# Designing a minibinder against an ATP-grasp protein

The target was an ATP-grasp domain-containing protein from Gammaproteobacteria.

Target sequence: ADMVQALAASEHQAIVAEEFVPFDREVSLVGARGKDGEIAVYPLAENVHVNGVLSLSTAIDAPELQQQAKQMLTAVAESLNYVGVLALEFFDVQGTLLVNEIAPRVHNSGHWTQQGAETCQFENHLRAVCGLPLGSTKLVRETAM

Starting binder: NIIQIVVYPESKEELERLVRKLARFLNDYFSGDDDDDDDDDDIDIDIDDDDDGDEIIIIYIIDPDGEIFEVFFFN

Folding the sequences together gives this model.
Amino acid sequence: ADMVQALAASEHQAIVAEEFVPFDREVSLVGARGKDGEIAVYPLAENVHVNGVLSLSTAIDAPELQQQAKQMLTAVAESLNYVGVLALEFFDVQGTLLVNEIAPRVHNSGHWTQQGAETCQFENHLRAVCGLPLGSTKLVRETAM
Amino acid sequence: NIIQIVVYPESKEELERLVRKLARFLNDYFSGDDDDDDDDDDIDIDIDDDDDGDEIIIIYIIDPDGEIFEVFFFN
């Protein structure tokens, strides 16, 4: 893509206008901003694509990447004065996250929250927009009960 | 295609219940579960299969004070 056009289309983020970014993995963060400015984020997830299609999302335990991603999501949501669920997709380059995509909406990279998180992305989007407190974004505990 | 749902919660408690019901509907709709297995319907939605590919769901939540929340979902 034309470098000038890519930069002109991105008013709120740096876009890497390269045909190839050598990255270790793709990760995403889904979060929500409520009307009162409350921020809640889901656990960072590693995404695996097969033939360009998202095939697997797995929550990961990477506290430093999690904090880095949350800071970016918070900054984006606050800059846009956004209310609702949004998703950021990143390339992980040796522990540094590069933003690949910003989706100010519920997103298929958050599909795993529908069964894997205590409050799914659809519910938190509705709660945010309606001015209700956000629901818990923690992983659903799978116990041998 | 565009699916429109209008709800009129009469209290904050009803709003919370409706939000959960709507979230379950959205989960089922976008998960691709195309069955009629529920005997207890939360929301009764008629959907035309026009083969347009992309669908948008618009939810209007109208509170007793007349404030309207318009919420969009894609894919």
């Amino acid at each position: 893509a034309d470098m000038v056009q890519a930069l002109a289309a991105s008013e709120h983020q740096a876009i890497v206008a390269e045909e190839f970014v050598p990255f270790d993995r793709e990760v995403s963060l889904v979060g929500a901003r409520g009307k009162d400015g409350e921020i809640a984020v889901y656990p960072l997830a590693e995404n695996v694509h097969v033939n360009g299609v998202l095939s697997l999302s797995t929550a990961i335990d990477a506290p430093e990447l999690q904090q880095q991603a949350k800071q970016m999501l918070t900054a984006v949501a606050e800059s846009l004065n956004y209310v609702g669920v949004l998703a950021l997709e990143f390339f992980d380059v040796q522990g540094t996250l590069l933003v690949n995509e910003i989706a100010p909406r519920v997103h298929n990279s958050g599909h795993w929250t529908q069964q894997g998180a205590e409050t799914c992305q659809f519910e938190n989007h509705l709660r945010a927009v309606c001015g209700l407190p956000l629901g818990s974004t923690k992983l659903v505990r799978e116990t041998a009960m | 295609n565009i699916i429109q749902i209008v709800v009129y919660p009469e209290s904050k408690e009803e709003l919370e219940r409706l939000v959960r019901k709507l979230a379950r509907f959205l989960n089922d709709y976008f998960s691709g579960d195309d069955d009629d297995d529920d005997d207890d319907d939360d929301i009764d939605i008629d959907i035309d299969d026009d083969d347009d590919g992309d669908e948008i769901i618009i939810i209007y939540i109208i509170d007793p004070d007349g404030e309207i929340f318009e919420v969009f979902f894609f894919n």

All structures and binding outcomes here were computed, and none was measured experimentally.

## The first helix and sites away from the target

The first variant, L15V+A23S, changed the binder's first helix, where Leu15 lay against target Cys130 and Leu132, and Ala23 against target Phe122 and Glu123. Predicted affinity decreased. Val15 no longer reached Leu132, while Ser23 kept alanine's neighbours. Either the shorter hydrophobic side chain or a hydroxyl in a snug site could have been responsible. The starting design remained the parent, the best design so far and the basis for the next variant.

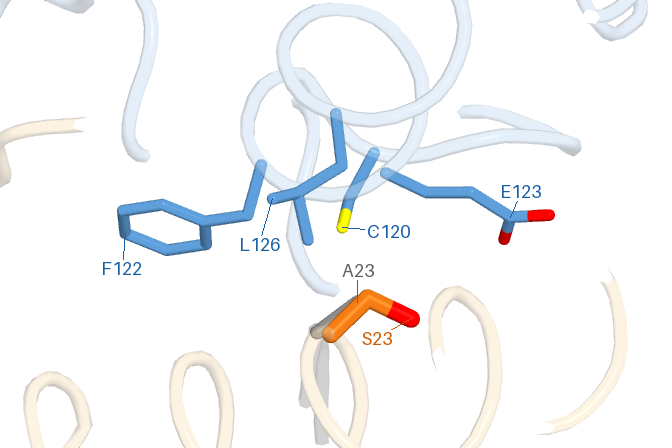
A23S beside target Phe122, Glu123 and Leu126, with the old side chain gray, the new one orange and target residues blue. Here and below, any dashes link polar atoms that lie close in one sampled model; only those that persist from model to model count as bonds in the text.

E10K reversed the charge of a binder loop residue that had no lasting contact with the target. It was predicted to be neutral and was not kept. Lys10 found no partner either, which probably explained the indifference.

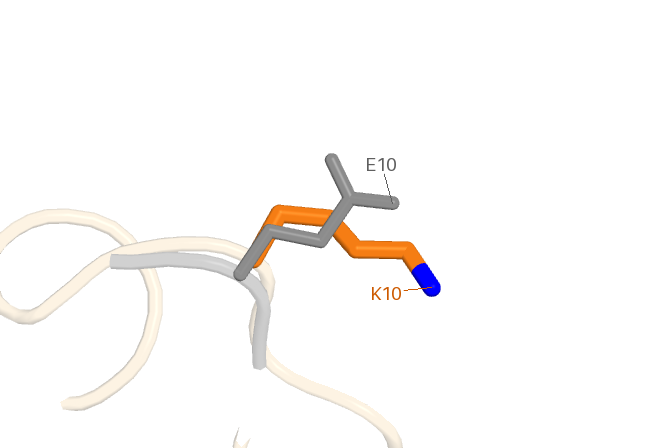
E10K, with no target residue near enough to draw.

N27F replaced a first-helix asparagine that hydrogen-bonded to target Gln114 and rested against both it and Phe122. The variant came out ahead in the prediction and became the parent. Phe27 gave up the hydrogen bond but kept both neighbours and also reached target His111. A hydrogen bond near the surface competes with water, so the area covered by a broad ring may have been worth more.

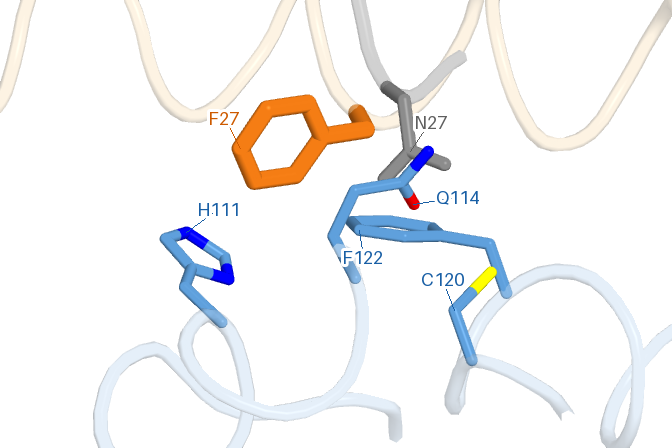
N27F with target His111, Gln114, Cys120 and Phe122.

D48Y altered the binder's second helix, where Asp48 did not engage the target. Predicted affinity held level, and the parent stayed. Tyr48 made no lasting contact, suggesting that an aromatic ring had little to offer without a surface to cover.

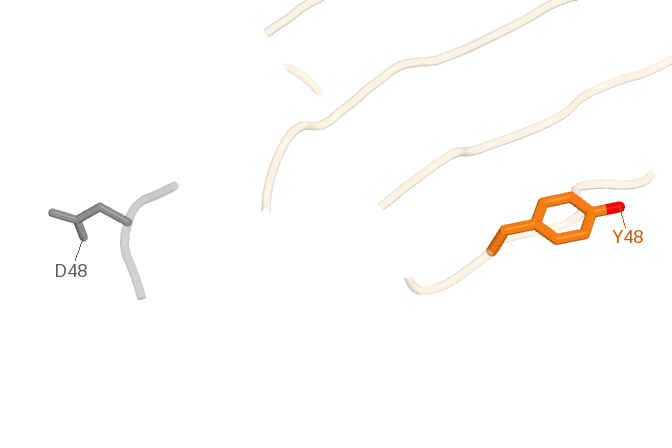
D48Y, with the old binder overlaid on the new pose and no target residue in drawing range.

A23I enlarged the binder alanine facing target Phe122 and Glu123. The modelled interaction got much weaker, and the mutation was dropped. The binder could no longer be placed reliably, so no new contacts could be read. Isoleucine's branched side chain probably needed more room than the site allowed.

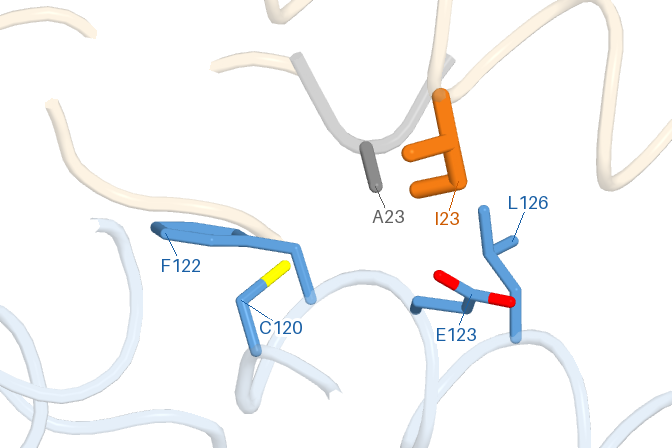
A23I with target Cys120, Phe122, Glu123 and Leu126.

## The strands and the helix face

I61K put a charge on the binder's second strand, where Ile61 only grazed target Leu126 and Cys130. It was predicted to be strongly deleterious and was discarded. Lys61 hydrogen-bonded to the backbone of Cys130, but binder Phe69, Val71 and Phe73 lost contact with target Cys130, Leu126 and Phe122, respectively. The charge seemed to unsettle the surrounding hydrophobic cluster.

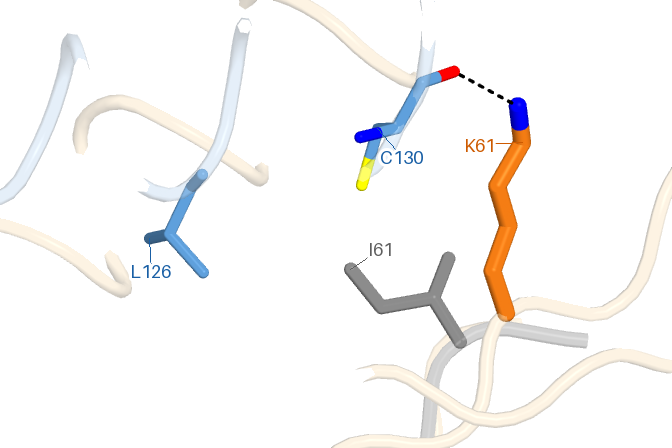
I61K near target Leu126 and Cys130.

E70D+V71L made conservative changes in the third strand. Binder Glu70 brushed target Val129, and binder Val71 sat against target Leu126 and Val129. The pair came out behind in the prediction and was not kept. Both new residues retained those neighbours. Elsewhere, binder Glu67 gained a salt bridge to target Lys35, while binder Val19 and Phe74 lost touch with target Glu123 and Arg105, respectively. The larger leucine may have nudged the binder, but neither mutation was tested alone.

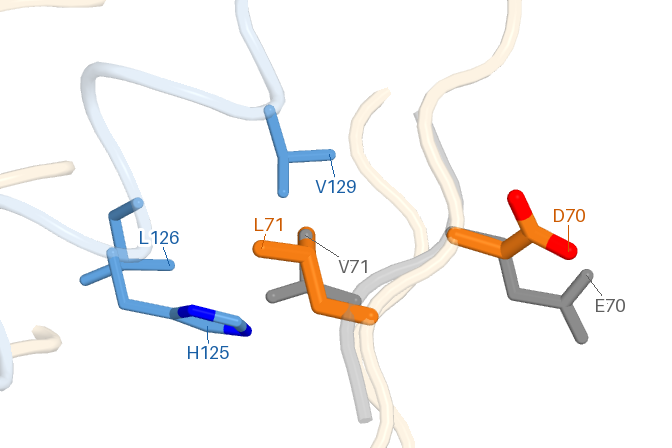
E70D+V71L with target His125, Leu126 and Val129.

S31K lengthened a first-helix residue that just reached target His111. Predicted affinity was essentially unchanged, so serine stayed. Lys31 also only skimmed His111, and a salt bridge between binder Arg20 and target Glu123 brought no evident benefit.

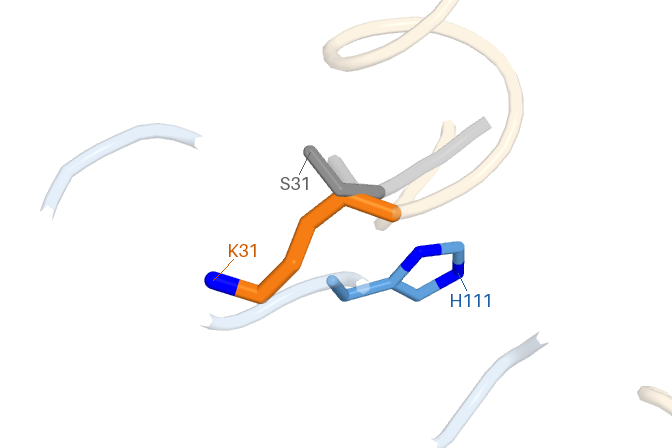
S31K near target His111.

I61R returned to the second-strand isoleucine at the fringe of target Leu126 and Cys130. Predicted affinity fell sharply, and Ile61 was retained. The binder shifted, leaving Arg61 in faint contact with Cys130, while binder Phe27 lost target His111 and binder Val71 lost target Leu126. Together with the lysine result, this suggested that the site tolerated long, positively charged side chains poorly.

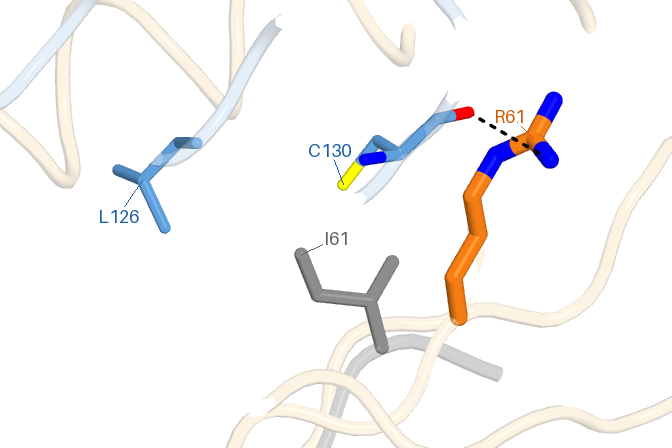
I61R near target Leu126 and Cys130.

S31Q+D36L changed binder Ser31, on the edge of target His111, and Asp36, a binder loop residue without a regular target partner. The combination was predicted to be neutral and was set aside. Gln31 remained marginal and Leu36 stayed unengaged, so neither appeared to add useful surface.

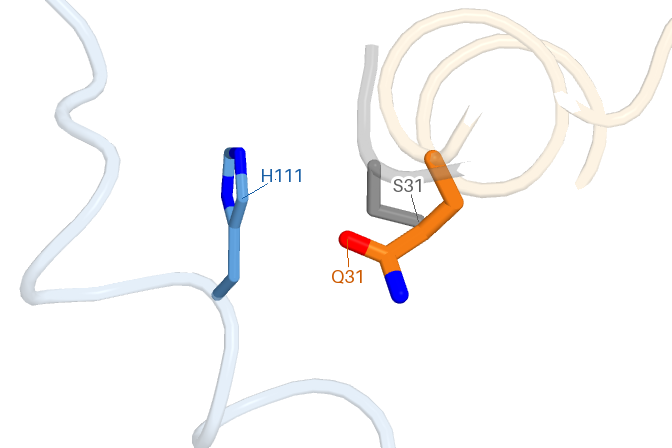
S31Q near target His111.

A23Y placed a ring where the binder's alanine met target Phe122 and Glu123. This variant came out far behind in the prediction and was dropped. As with isoleucine, no dependable binding arrangement emerged. The helix probably approached the target too closely here to admit much more than a methyl group.

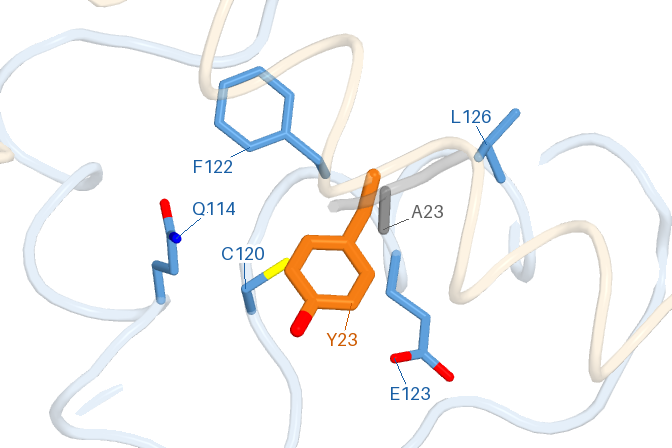
A23Y with target Gln114, Cys120, Phe122, Glu123 and Leu126.

V19F enlarged the binder residue one helical turn earlier, where valine touched target Glu123 and Leu126. The modelled interaction got stronger, and V19F joined N27F in the parent. Phe19 kept Leu126 and exchanged Glu123 for target Arg127 and Cys130. Unlike position 23, this site apparently had room for a ring, which could cover hydrophobic surface and lie along the arginine side chain.

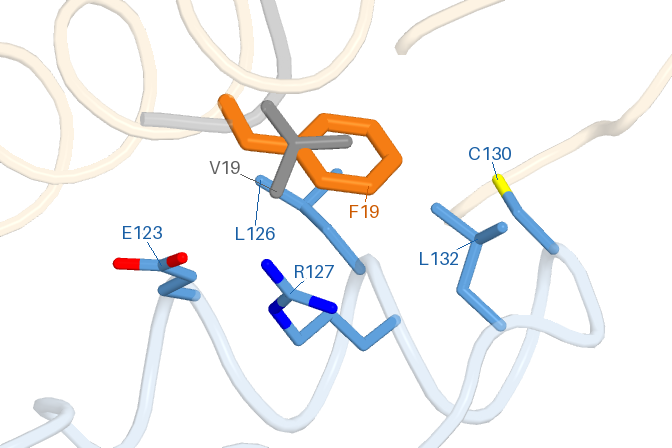
V19F with target Glu123, Leu126, Arg127, Cys130 and Leu132.

## The C-terminal tail and the aromatic contacts

F74D+N75W changed the binder's tail, where Phe74 leaned on target Arg105 and Asn75 lightly touched target Arg105 and Asn108. The pair was expected to reduce affinity and was not adopted. Trp75 spread over target Val106, His107, Asn108 and His111, but Asp74 hardly met Arg105 and formed no salt bridge despite its opposite charge. Losing the ring at 74 may have outweighed the new contacts, or the tryptophan may itself have fitted awkwardly.

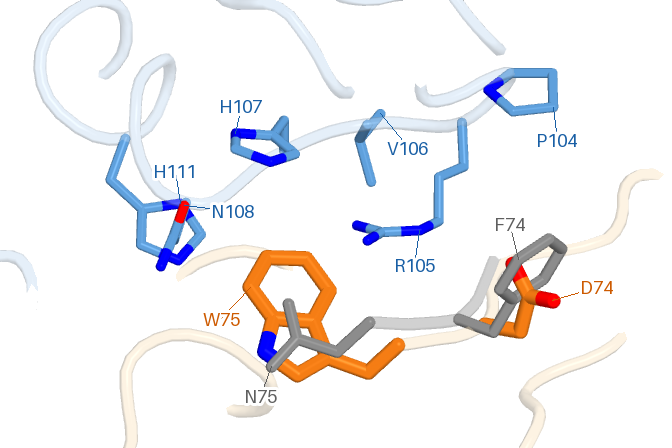
F74D+N75W with target Pro104 through Asn108 and His111.

F73Y added a hydroxyl to a third-strand ring nestled among target Val106, Phe122, His125 and Leu126. Predicted affinity decreased, so Phe73 stayed. Tyr73 kept those neighbours and even hydrogen-bonded to the backbone of Phe122. Burying a hydroxyl means stripping away its water, and the new bond probably did not repay that cost.

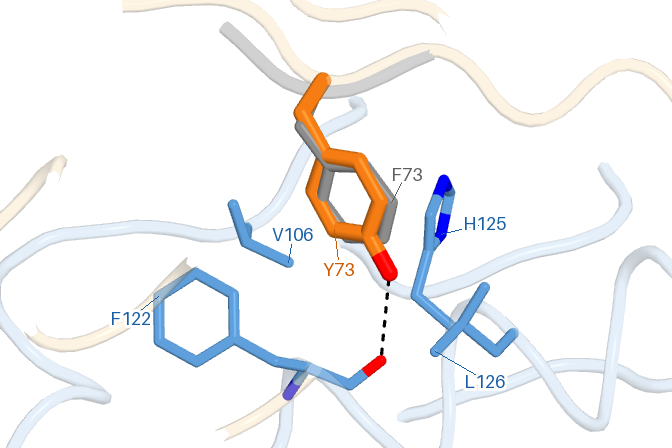
F73Y among target Val106, Phe122, His125 and Leu126.

F27I replaced the first-helix ring that contacted target His111, Gln114 and Phe122. It was expected to reduce affinity greatly and was discarded. Ile27 fell short of His111. Binder Phe72 also lost a backbone hydrogen bond to target His125, and binder Phe74 parted from target Arg105. Since asparagine had missed His111 too, the ring's reach and flat shape likely mattered beyond hydrophobicity alone.

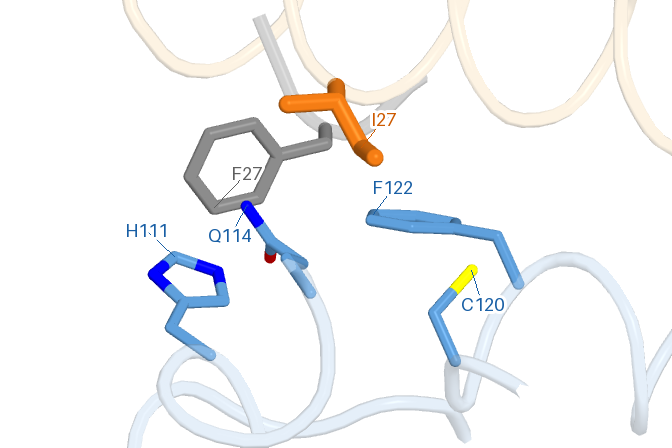
F27I with target His111, Gln114, Cys120 and Phe122.

L26M+F30W changed two first-helix residues that both rested on target Phe122. The modelled interaction weakened greatly, and the parent was retained. Both replacements still touched Phe122, so the contacts did not explain the loss, and it could not be assigned to either mutation.

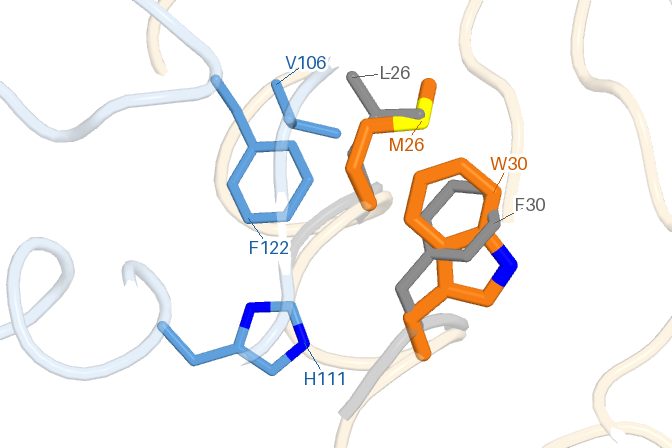
L26M+F30W with target Val106, His111 and Phe122.

F69H put a smaller, more polar ring on the third strand, where Phe69 met target Cys130. The variant finished about level in the prediction and was not carried forward. His69 preserved the contact, suggesting that this site was more tolerant of polarity than position 73.

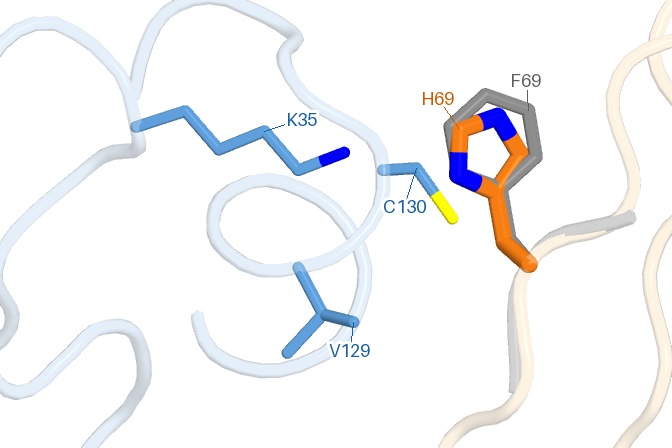
F69H with target Lys35, Val129 and Cys130.

F74Y+N75Q revisited binder Phe74, which lay on target Arg105, and binder Asn75, loosely adjacent to target Arg105 and Asn108. The pair was predicted to be beneficial and was kept. Tyr74 held on to Arg105, while Gln75 settled against Asn108 and hydrogen-bonded to target His111. Binder Ser31 also came into fuller contact with His111. Glutamine's extra methylene plausibly brought its amide within bonding distance, although the two mutations were never separated.

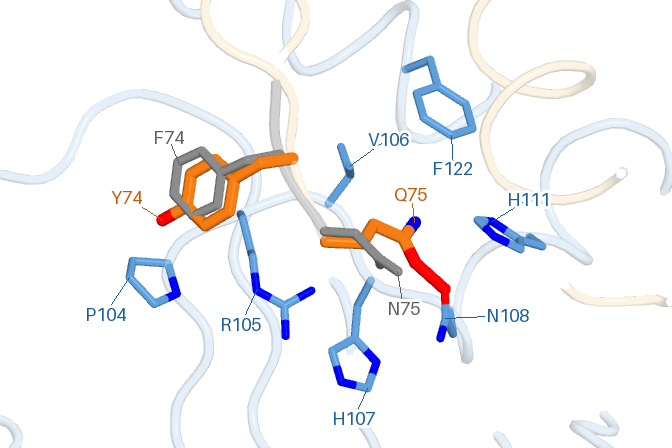
F74Y+N75Q with nearby target residues, including Arg105, Asn108 and His111.

## The interface as a whole

The best design carried N27F+V19F+F74Y+N75Q. It came out far ahead of the start in the prediction, with a confidently modelled interface.

Final binder: NIIQIVVYPESKEELERLFRKLARFLFDYFSGDDDDDDDDDDIDIDIDDDDDGDEIIIIYIIDPDGEIFEVFFYQ

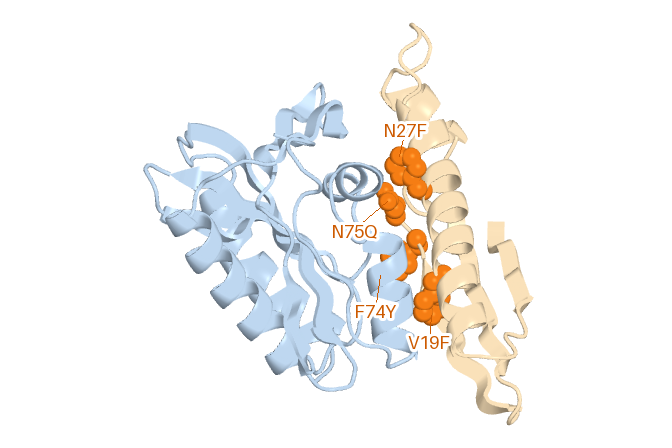
The final complex, with the target pale blue, the binder pale orange and side chains that differ from the start as orange spheres.

The predictions favored a binder that covered target Phe122, Leu126, Val129, Cys130 and Leu132 with closely fitted hydrophobic side chains. On the binder's first helix, that meant phenylalanine at 19 and 27 with a small alanine at 23 between them. Binder Leu15, Leu26, Phe30 and Val71 also carried the interface, though they were only tested in paired mutations. Binder Glu16, never varied, formed a salt bridge with target Arg127.

On the binder's strands, the predictions preferred nonpolar Ile61 and Phe73, while position 69 accepted either phenylalanine or histidine. At the tail, they favored an aromatic residue against target Arg105 together with a glutamine reaching target Asn108 and His111. Changes at binder positions 10, 31, 36 and 48 made little predicted difference. The changes to avoid were bulk at 23, positive charge at 61, isoleucine in place of the ring at 27 and a hydroxyl at 73, even where the substitution offered a new hydrogen bond.